Biochemist: How does the starting antibody Fv sit on its target, a MerR family transcriptional regulator from Bacteroidales?

The target sequence, possibly a single domain: MDKAIEKIRFSHATRKYKYPVFEGRELIDQKTLAKMAGVSRQTVARWEELGFISRSDIGLSGNKYFVIKEVVSQLERLKDVK

The starting design: VH: EVQLLESGGRLVQPGGSLTLSCAASGFTGPPPVSSWLRQAPGKGLEWVSGIVSRKDSTYYAASVKGRFTISRDNSKNTLYLQMNSLTADDTAVYYCAKDSEDEDLTVFMDYWGQGTLVTVSS VL: DIQMTQSPSTLSASVGDRVNITCRASQSIETDLAWYQQKPGKAPKFLMYKASILHTGVPSRFSGSGSGTEFTLTISSLQPDDFATYYCQHGARFPYTFGQGTKVEIK

Modelled complex:
């Protein structure tokens, strides 16, 4: 988990990926999140299935996206609660 | 120490209903998934149902979907399986099992109860 | 749903033998696979996860390999305590199905 959070933060800070911004929120799809976290799409899908991360209520063209800062916060809560 | 204890297994007639319980203790936090599995006499393990602690989402094997309902009571640390419309094919030892959280957040059953026998026979 | 198929169904072996058990998934599960050991009258015991990582306390004679759709559990030198039935299980997505089992019997 720590490695995934670090990779997301690094990719975010270095602007390695392009993603839409809506009302100050940086939106990413499952594929991009997997690349940023350095995990498979299967792993991201399992994180969502188990309720460790969730997509935002905000959508573009009917699609729901993850918000980068929300994902980081959600994953950090997992490592702090135990 | 983590402990799981199933109860409620008994002899029932075909078409009958039964509720199984699984009392849990010793967990430091809620496991991500709690599951029921079964093993018919002389047969392999079959995953039956699971419930996701963070979402209250429920999942079922095709063989039991529509007949079985998984639920939990967090105040009692108890997992339930309501079984309806039972047939002889449902005769098995029923286990409750819970996963551990690990870094990859994968779902594997590292805690098991001892099982409770359900027999469906006329 | 992802189906898990084990082979062989039964394996006869002697103490000291090298034993290989195969598990195949109907779709790729990457490395999201666990192995369990079960002795008669007892609940299954967790052996390993992520295809190859041993659970705490499992002897080093157990090893696992594979990715994608084909996986192998190996016991390098079979011991009397290892006569049991072995199951694989995928952890990719619900439902988390099991293989049919492989019984390792004394020859």
């Amino acid at each position: 988990m720590d490695k995934a959070i670090e990779k997301i933060r690094f990719s975010h800070a270095t602007r390695k990926y392009k993603y839409p911004v809506f009302e100050g929120r940086e939106l990413i799809d499952q594929k991009t999140l997997a690349k940023m976290a350095g995990v498979s799409r299967q792993t991201v899908a399992r994180w969502e299935e188990l309720g460790f991360i969730s997509r935002s209520d905000i959508g573009l063209s009917g699609n729901k996206y993850f918000v980068i800062k929300e994902v980081v916060s959600q994953l950090e809560r997992l490592k702090d609660v135990k | 120490e983590v402990q799981l204890l199933e109860s409620g297994g008994r002899l029932v007639q075909p078409g009958g209903s039964l509720t199984l319980s699984c009392a849990a203790s010793g967990f430091t936090g809620p496991p991500p998934v709690s599951s029921w599995l079964r093993q018919a006499p002389g047969k392999g393990l079959e995953w039956v149902s699971g419930i996701v602690s963070r979402k209250d989402s429920t999942y079922y094997a095709a063989s039991v979907k529509g007949r079985f309902t998984i639920s939990r009571d967090n105040s009692k640390n108890t997992l339930y399986l309501q079984m309806n419309s039972l047939t002889a094919d449902d005769t098995a030892v029923y286990y409750c099992a819970k996963d551990s959280e690990d870094e990859d957040l994968t779902v594997f059953m590292d805690y098991w109860g001892q099982g409770t026998l359900v027999t469906v026979s006329s | 749903d992802i189906q898990m198929t084990q082979s062989p169904s039964t394996l006869s072996a002697s103490v000291g033998d090298r034993v290989n058990i195969t598990c195949r998934a109907s779709q790729s599960i990457e490395t999201d696979l666990a192995w369990y050991q079960q002795k008669p009258g007892k609940a299954p015991k967790f052996l390993m996860y992520k295809a190859s990582i041993l659970h705490t306390g499992v002897p080093s004679r157990f090893s696992g390999s594979g990715s994608g759709t084909e996986f192998t559990l190996t016991i390098s030198s079979l011991q009397p305590d290892d006569f049991a039935t072995y199951y694989c299980q995928h952890g990719a997505r619900f439902p988390y199905t099991f293989g049919q089992g492989t019984k390792v019997e004394i020859k």

Structural biologist: All structures and binding outcomes here are computed, not measured. H: and L: mark the binder's heavy and light chains, and target residues have no prefix. Numbering runs sequentially along each chain, without an antibody scheme.

The heavy chain covers a largely hydrophobic patch. H:Leu105 rests against Met1, Trp47 and Phe52, H:Val52 and H:Val107 against Leu50, and H:Pro32 against Phe52. The light chain meets more polar residues: Ser40, Gln42, Glu49 and Arg46, which forms a salt bridge with L:Asp32.

Biochemist: In the first round, does H:L105A/L:F94E bind more tightly or more loosely than the start?

Structural biologist: Far more loosely, by prediction. Alanine removes most of the leucine that meets the hydrophobic patch, while glutamate puts a negative charge where L:Phe94 lay against Glu49. Either could hurt, but the variant has no reliable pose.

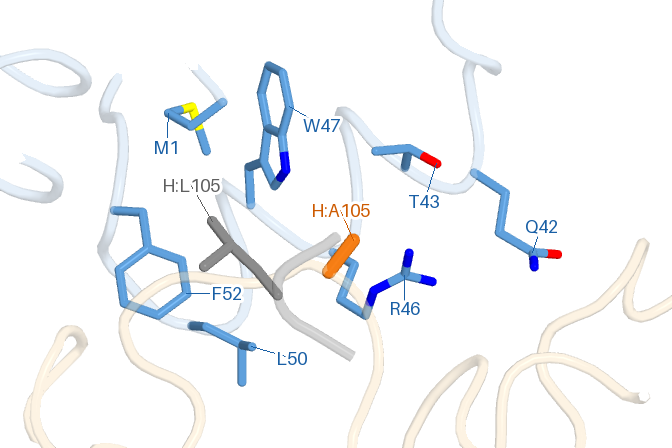
H:L105A overlaid on the earlier pose near Met1, Trp47 and Phe52, with the old side chain gray, the new one orange and target residues blue. Throughout, dashed lines are the polar contacts of just the one model drawn; the text goes by what most predictions agree on, which may be fewer bonds.

Biochemist: If H:R54Y/L:Y96F were built, would it beat the running best?

Structural biologist: Probably not; it is predicted to fall far short. H:Arg54 lies against Gly51 and Phe52, and L:Tyr96 hydrogen-bonds to Glu49. A rigid ring might fit poorly in place of arginine, and phenylalanine lacks tyrosine's hydroxyl, but the new contacts are uncertain.

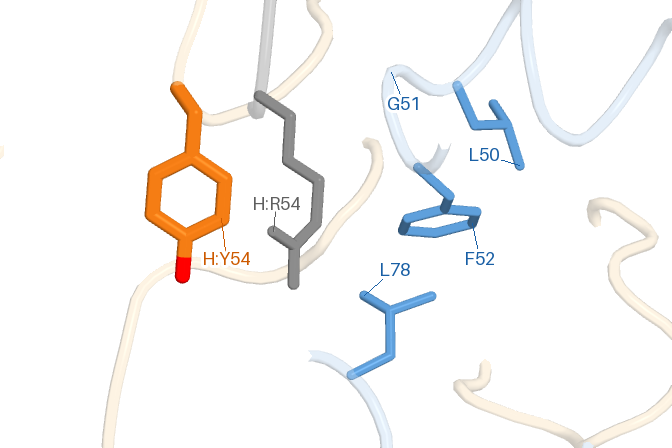
H:R54Y overlaid on the earlier pose near Leu50, Gly51, Phe52 and Leu78.

Biochemist: Is L:F94S expected to increase affinity?

Structural biologist: No, a decrease is expected. L:Phe94 both packs against Glu49 and bonds to it through its backbone. No dependable pose emerges with serine, though the loss suggests that the ring's broad surface matters.

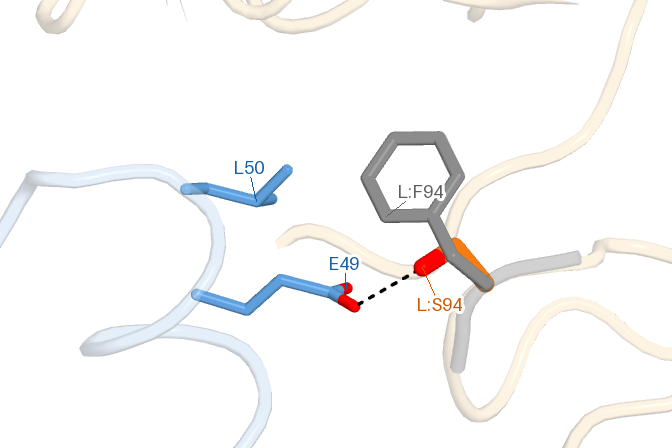
L:F94S beside Glu49 and Leu50.

Biochemist: Does L:G91S tighten or loosen binding?

Structural biologist: It tightens predicted binding greatly and becomes the running best. Glycine's backbone bonded to Arg46, whereas serine only grazes it. Elsewhere, H:Thr106 gains a hydrogen bond to Arg46, and the H:Asp104 backbone gains one to Trp47. L:Lys50 no longer holds its positive charge near Arg46, although L:Tyr96 loses its bond to Glu49. I infer an indirect benefit, perhaps from restricting a flexible loop.

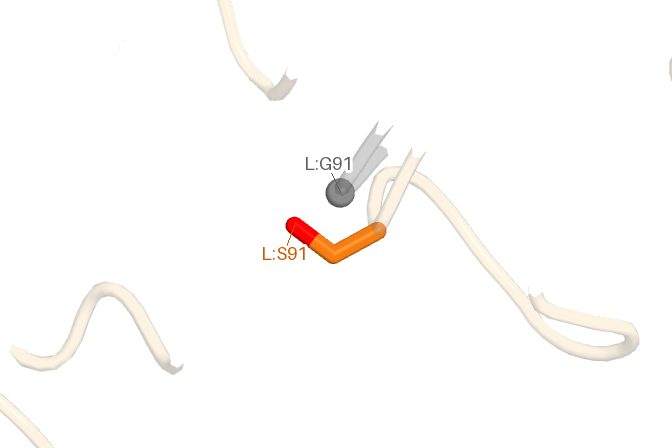
L:G91S, with no target residue close enough to draw.

Biochemist: Would H:P30M/H:K55G beat that design?

Structural biologist: Probably not; predicted binding is far weaker, with no trustworthy pose. H:Pro30 has no steady target contact, but H:Lys55 bonds to the Glu48 backbone and rests on Gly51. Glycine removes that side chain, and both swaps could loosen their loops.

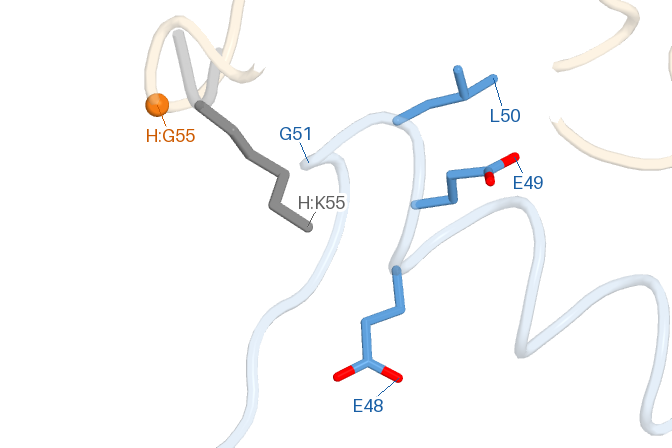
H:K55G overlaid on the earlier pose near Glu48, Glu49, Leu50 and Gly51.

Biochemist: Should H:E103M raise affinity?

Structural biologist: No, a decrease is expected. Either residue makes the same backbone-to-backbone hydrogen bond with Met1, and H:Glu101 gains contact with Lys82. These contacts don't explain the decline.

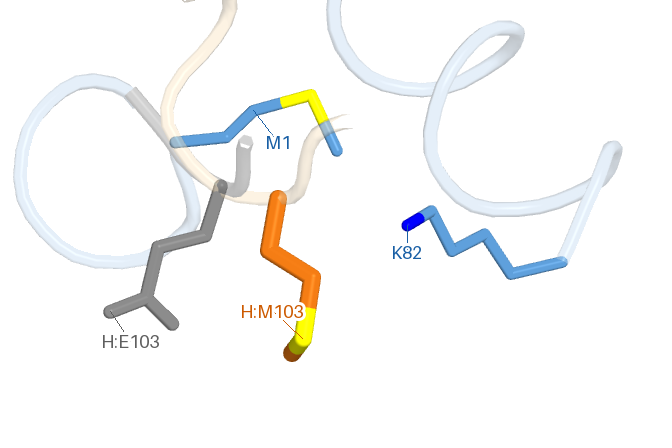
H:E103M with Met1 and Lys82.

Biochemist: Is binding tighter or looser with H:R54T/L:A92I?

Structural biologist: Much looser, as modelled. In the running best, H:Arg54 lies along Gly51, Phe52 and Leu78; the shorter threonine only brushes Leu50 and Gly51. Isoleucine packs against Gln42, which alanine grazed, but the pose shifts. H:Asp104 loses its bond to Trp47, and H:Leu105 and H:Thr106 lose theirs to Arg46. Those losses may outweigh the added packing.

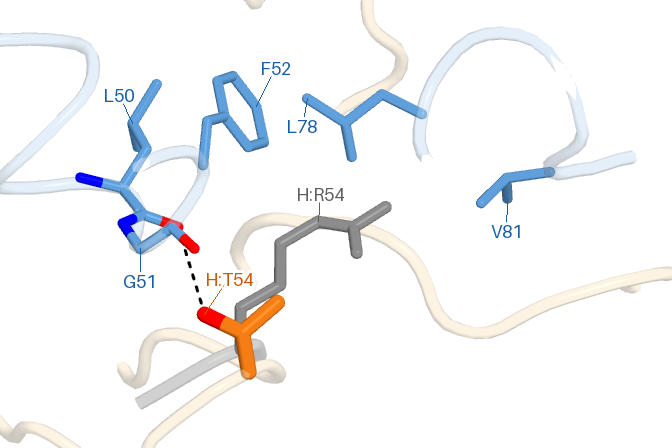
H:R54T near Leu50, Gly51, Phe52 and Leu78.

Biochemist: If built, would H:D104T/H:L105I outperform the running best?

Structural biologist: It is predicted to fall far short. Threonine loses aspartate's backbone bond to Trp47. Isoleucine keeps Met1 and Trp47 but gives up Phe52, Leu78 and the backbone bond to Arg46, and H:Thr106 releases Arg46 too. Together, the swaps seem to unseat this loop.

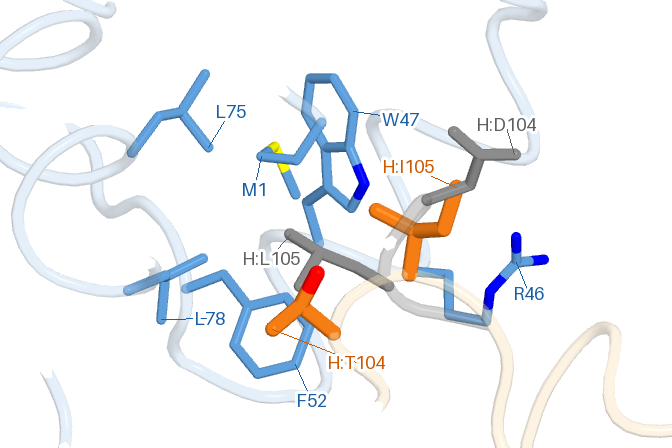
H:D104T/H:L105I with Met1, Arg46, Trp47, Phe52 and Leu78.

Biochemist: Is an affinity gain expected from L:A92T?

Structural biologist: No, little change is expected, so the running best stays. Alanine skims Gln42, Arg46 and Glu49. Threonine packs against Gln42, but the L:Ile29 backbone loses its bond to that residue, possibly an even trade.

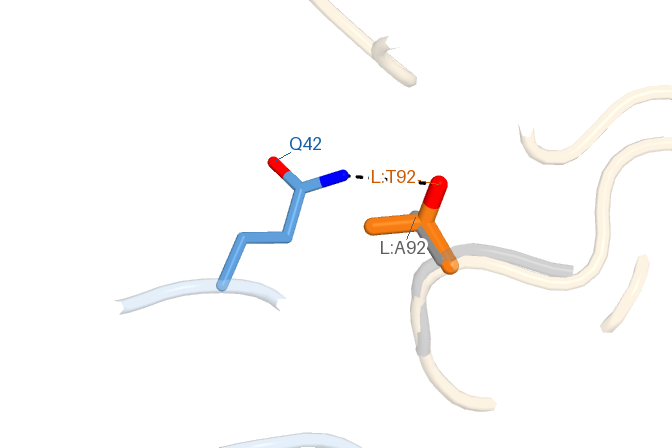
L:A92T beside Gln42.

Biochemist: Does H:L105E bind more tightly or more loosely?

Structural biologist: Far more loosely in the prediction, which finds no convincing pose. Leucine sits among Met1, Trp47, Phe52 and Leu78. Burying a charged carboxylate among these nonpolar side chains is probably costly, even with Arg46 nearby.

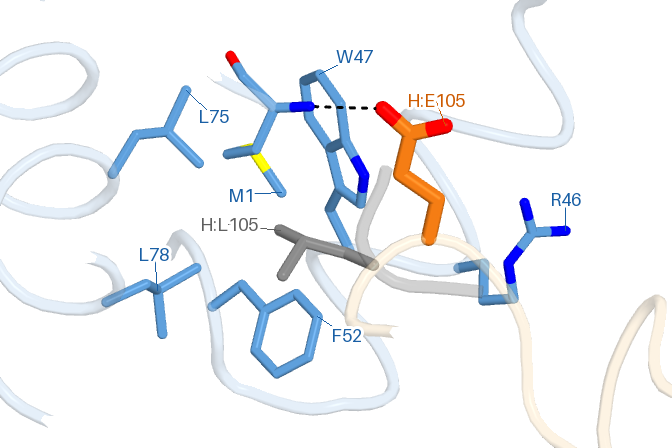
H:L105E with Met1, Arg46, Trp47, Phe52 and Leu78.

Biochemist: Would L:F94P beat the running best?

Structural biologist: Probably not; computed binding is much weaker and the placement uncertain. L:Phe94 now rests against Glu49 and Leu50, keeping its backbone bond to Glu49. Proline lacks both the aromatic ring and a backbone NH, so it could disrupt packing and bonding together.

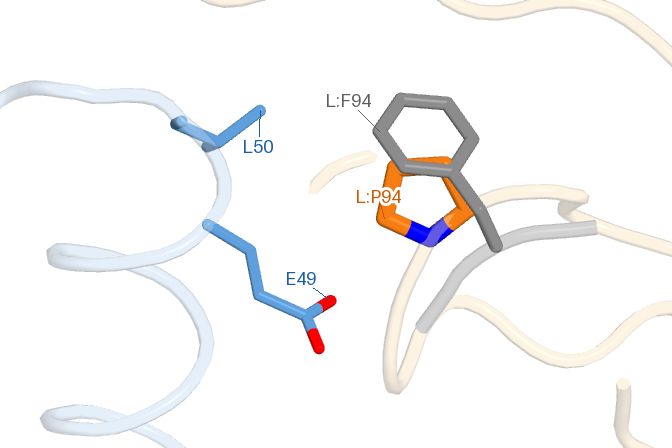
L:F94P beside Glu49 and Leu50.

Biochemist: Is H:D56G/H:D99E expected to increase affinity?

Structural biologist: Yes, an increase is expected, and both swaps join L:G91S in the running best. Neither position contacts the target steadily, before or after. However, H:Val107 gains packing against Phe52, and Arg46 now bonds to L:Tyr96 and the L:Ser91 backbone instead of H:Leu105 and H:Thr106. The H:Asp104 bond to Trp47 also goes. The loops may settle differently, but neither swap can be credited alone.

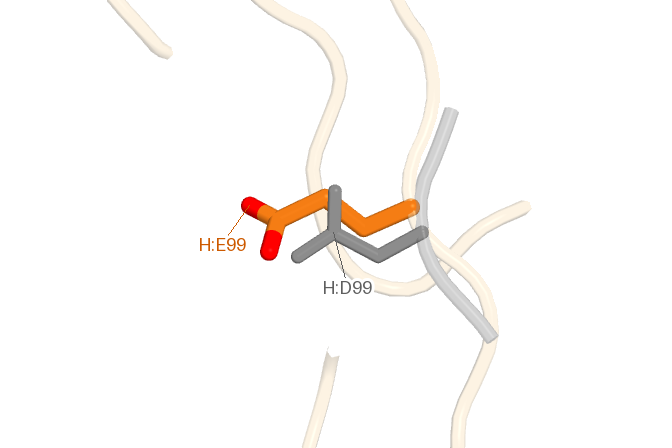
H:D99E, with no target residue close enough to draw.

Biochemist: Does L:D32N tighten or loosen binding from there?

Structural biologist: Neither; predicted binding is about the same, and it isn't kept. Asparagine preserves aspartate's hydrogen bond to Gln42, although the L:Ile29 backbone loses its own. The negative charge seems dispensable in this design.

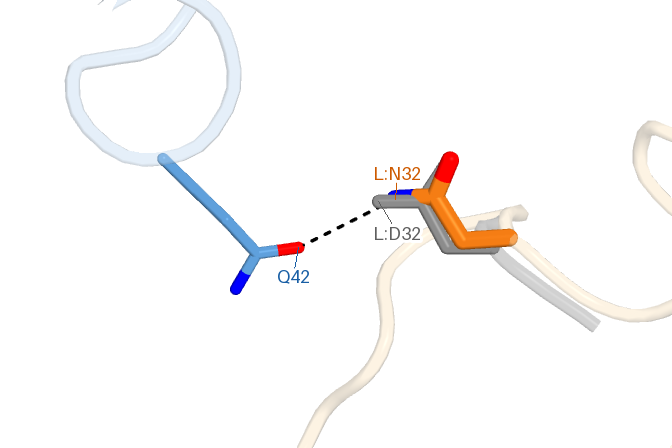
L:D32N beside Gln42.

Biochemist: Would H:L105I on its own beat the running best?

Structural biologist: Probably not; it is predicted to fall short. Isoleucine retains Trp47, Phe52 and Leu78 but trades Met1 for Leu75. It is similarly hydrophobic but branches nearer the backbone, which suggests that shape matters here too.

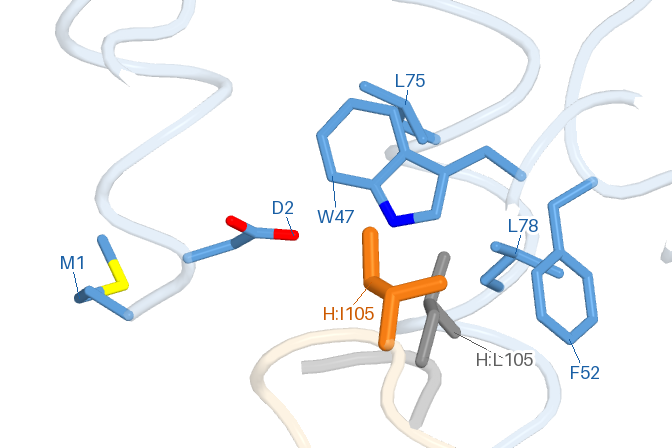
H:L105I among Met1, Trp47, Phe52, Leu75 and Leu78.

Biochemist: Should H:S57T/L:D32N raise affinity?

Structural biologist: No real change is expected, so neither is carried forward. Threonine grazes Glu49 just as serine did. Asparagine again bonds to Gln42 while L:Ile29 loses that contact, so threonine's extra methyl appears to add little.

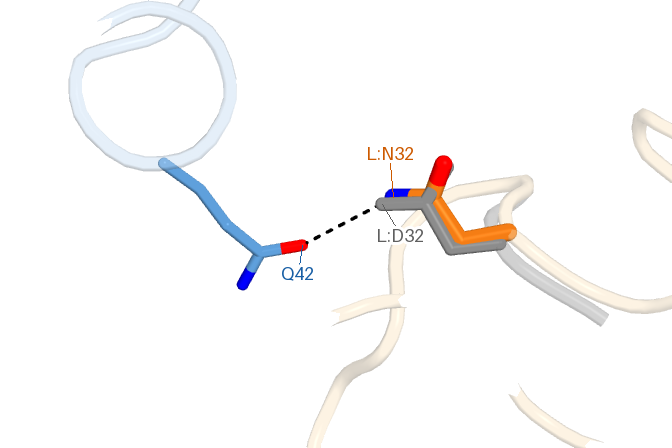
L:D32N with target residue Gln42.

Biochemist: Is H:V33P a tighter or looser binder?

Structural biologist: Far looser, by prediction, and it cannot be placed reliably. H:Val33 only brushes Leu50, so lost contact hardly explains this. Proline may distort the loop that holds neighbouring H:Pro32 against Phe52.

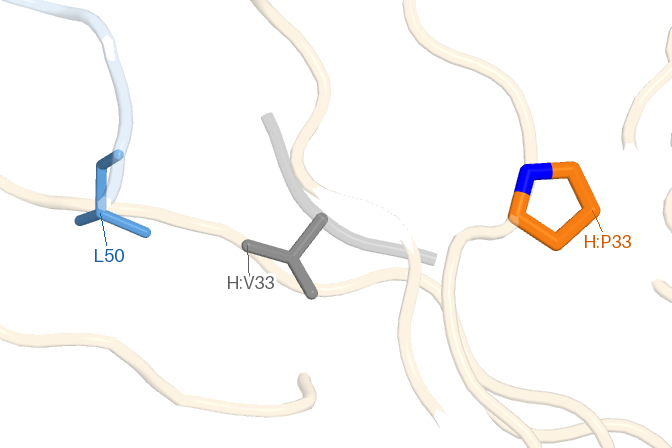
H:V33P overlaid on the earlier pose near Leu50.

Biochemist: If L:E30L/L:D32E were built, would it beat the running best?

Structural biologist: It is expected to fall far short, with no clear pose. L:Glu30 hydrogen-bonds to Ser40 and lies against Gln42, while L:Asp32 bonds to Gln42. Leucine's side chain cannot hydrogen-bond, and glutamate may overreach where aspartate fits. Their effects can't be separated.

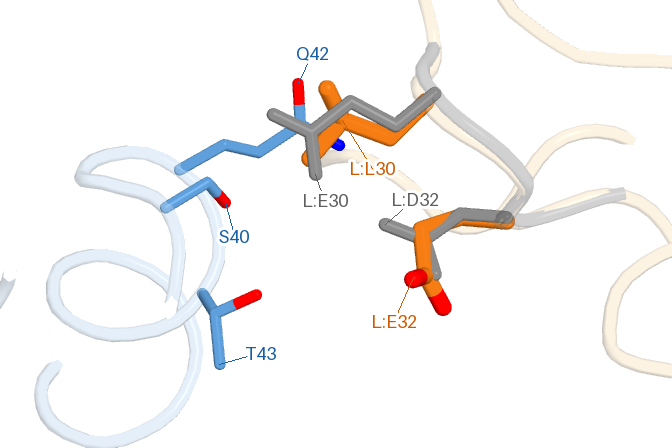
L:E30L/L:D32E overlaid on the earlier pose near Ser40, Gln42 and Thr43.

Biochemist: Is H:P32Y/H:V33L expected to increase affinity?

Structural biologist: No, a large decrease is expected. H:Pro32 rests against Phe52, and H:Val33 lightly touches Leu50. Both replacements are larger and might crowd this surface or reshape the loop, though there is no dependable pose to confirm that.

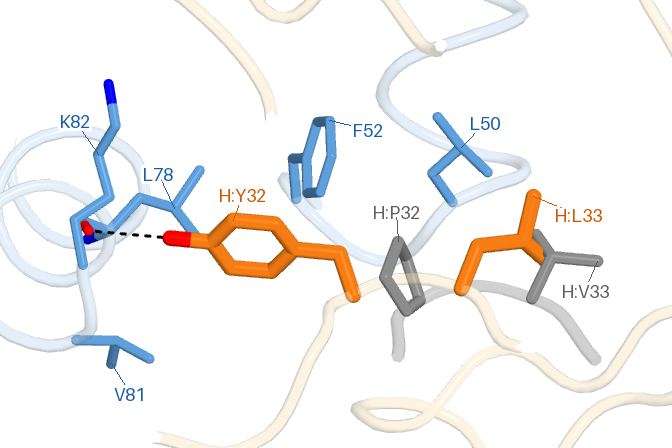
H:P32Y/H:V33L near Leu50, Phe52, Leu78, Val81 and Lys82.

Biochemist: Which design comes out best overall?

Structural biologist: The one carrying H:D56G/H:D99E/L:G91S. It is predicted to bind far better than the start, with moderate confidence in the modelled interface.

Its sequence: VH: EVQLLESGGRLVQPGGSLTLSCAASGFTGPPPVSSWLRQAPGKGLEWVSGIVSRKGSTYYAASVKGRFTISRDNSKNTLYLQMNSLTADDTAVYYCAKESEDEDLTVFMDYWGQGTLVTVSS VL: DIQMTQSPSTLSASVGDRVNITCRASQSIETDLAWYQQKPGKAPKFLMYKASILHTGVPSRFSGSGSGTEFTLTISSLQPDDFATYYCQHSARFPYTFGQGTKVEIK

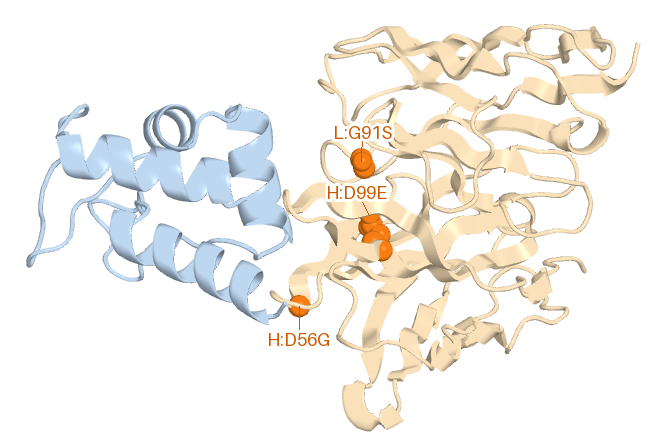
The whole final complex, with the target pale blue, the binder pale orange and side chains that differ from the start as orange spheres.

Biochemist: What does this target want from a binder?

Structural biologist: The predictions favor well-fitted nonpolar side chains over its hydrophobic patch. The clearest case is H:Leu105 against Met1, Trp47, Phe52 and Leu78, where even isoleucine falls short. Compact H:Pro32, H:Val52 and H:Val107 cover Leu50 and Phe52, flanked by the long side chains of H:Arg54 and H:Lys55, though none of those five was changed alone.

On the light chain, they favor aromatic L:Phe94 against Glu49 and Leu50, plus hydrogen-bond partners: L:Glu30 for Ser40, L:Asp32 or asparagine for Gln42, and L:Tyr96 and the L:Ser91 backbone for Arg46.

They disfavor a negative charge replacing H:Leu105, serine or proline replacing L:Phe94, proline replacing H:Val33, and enlarging H:Pro32 and H:Val33 together. The predicted gains come from swaps with little direct side-chain contact, which appear to adjust how the loops sit while preserving the main packing.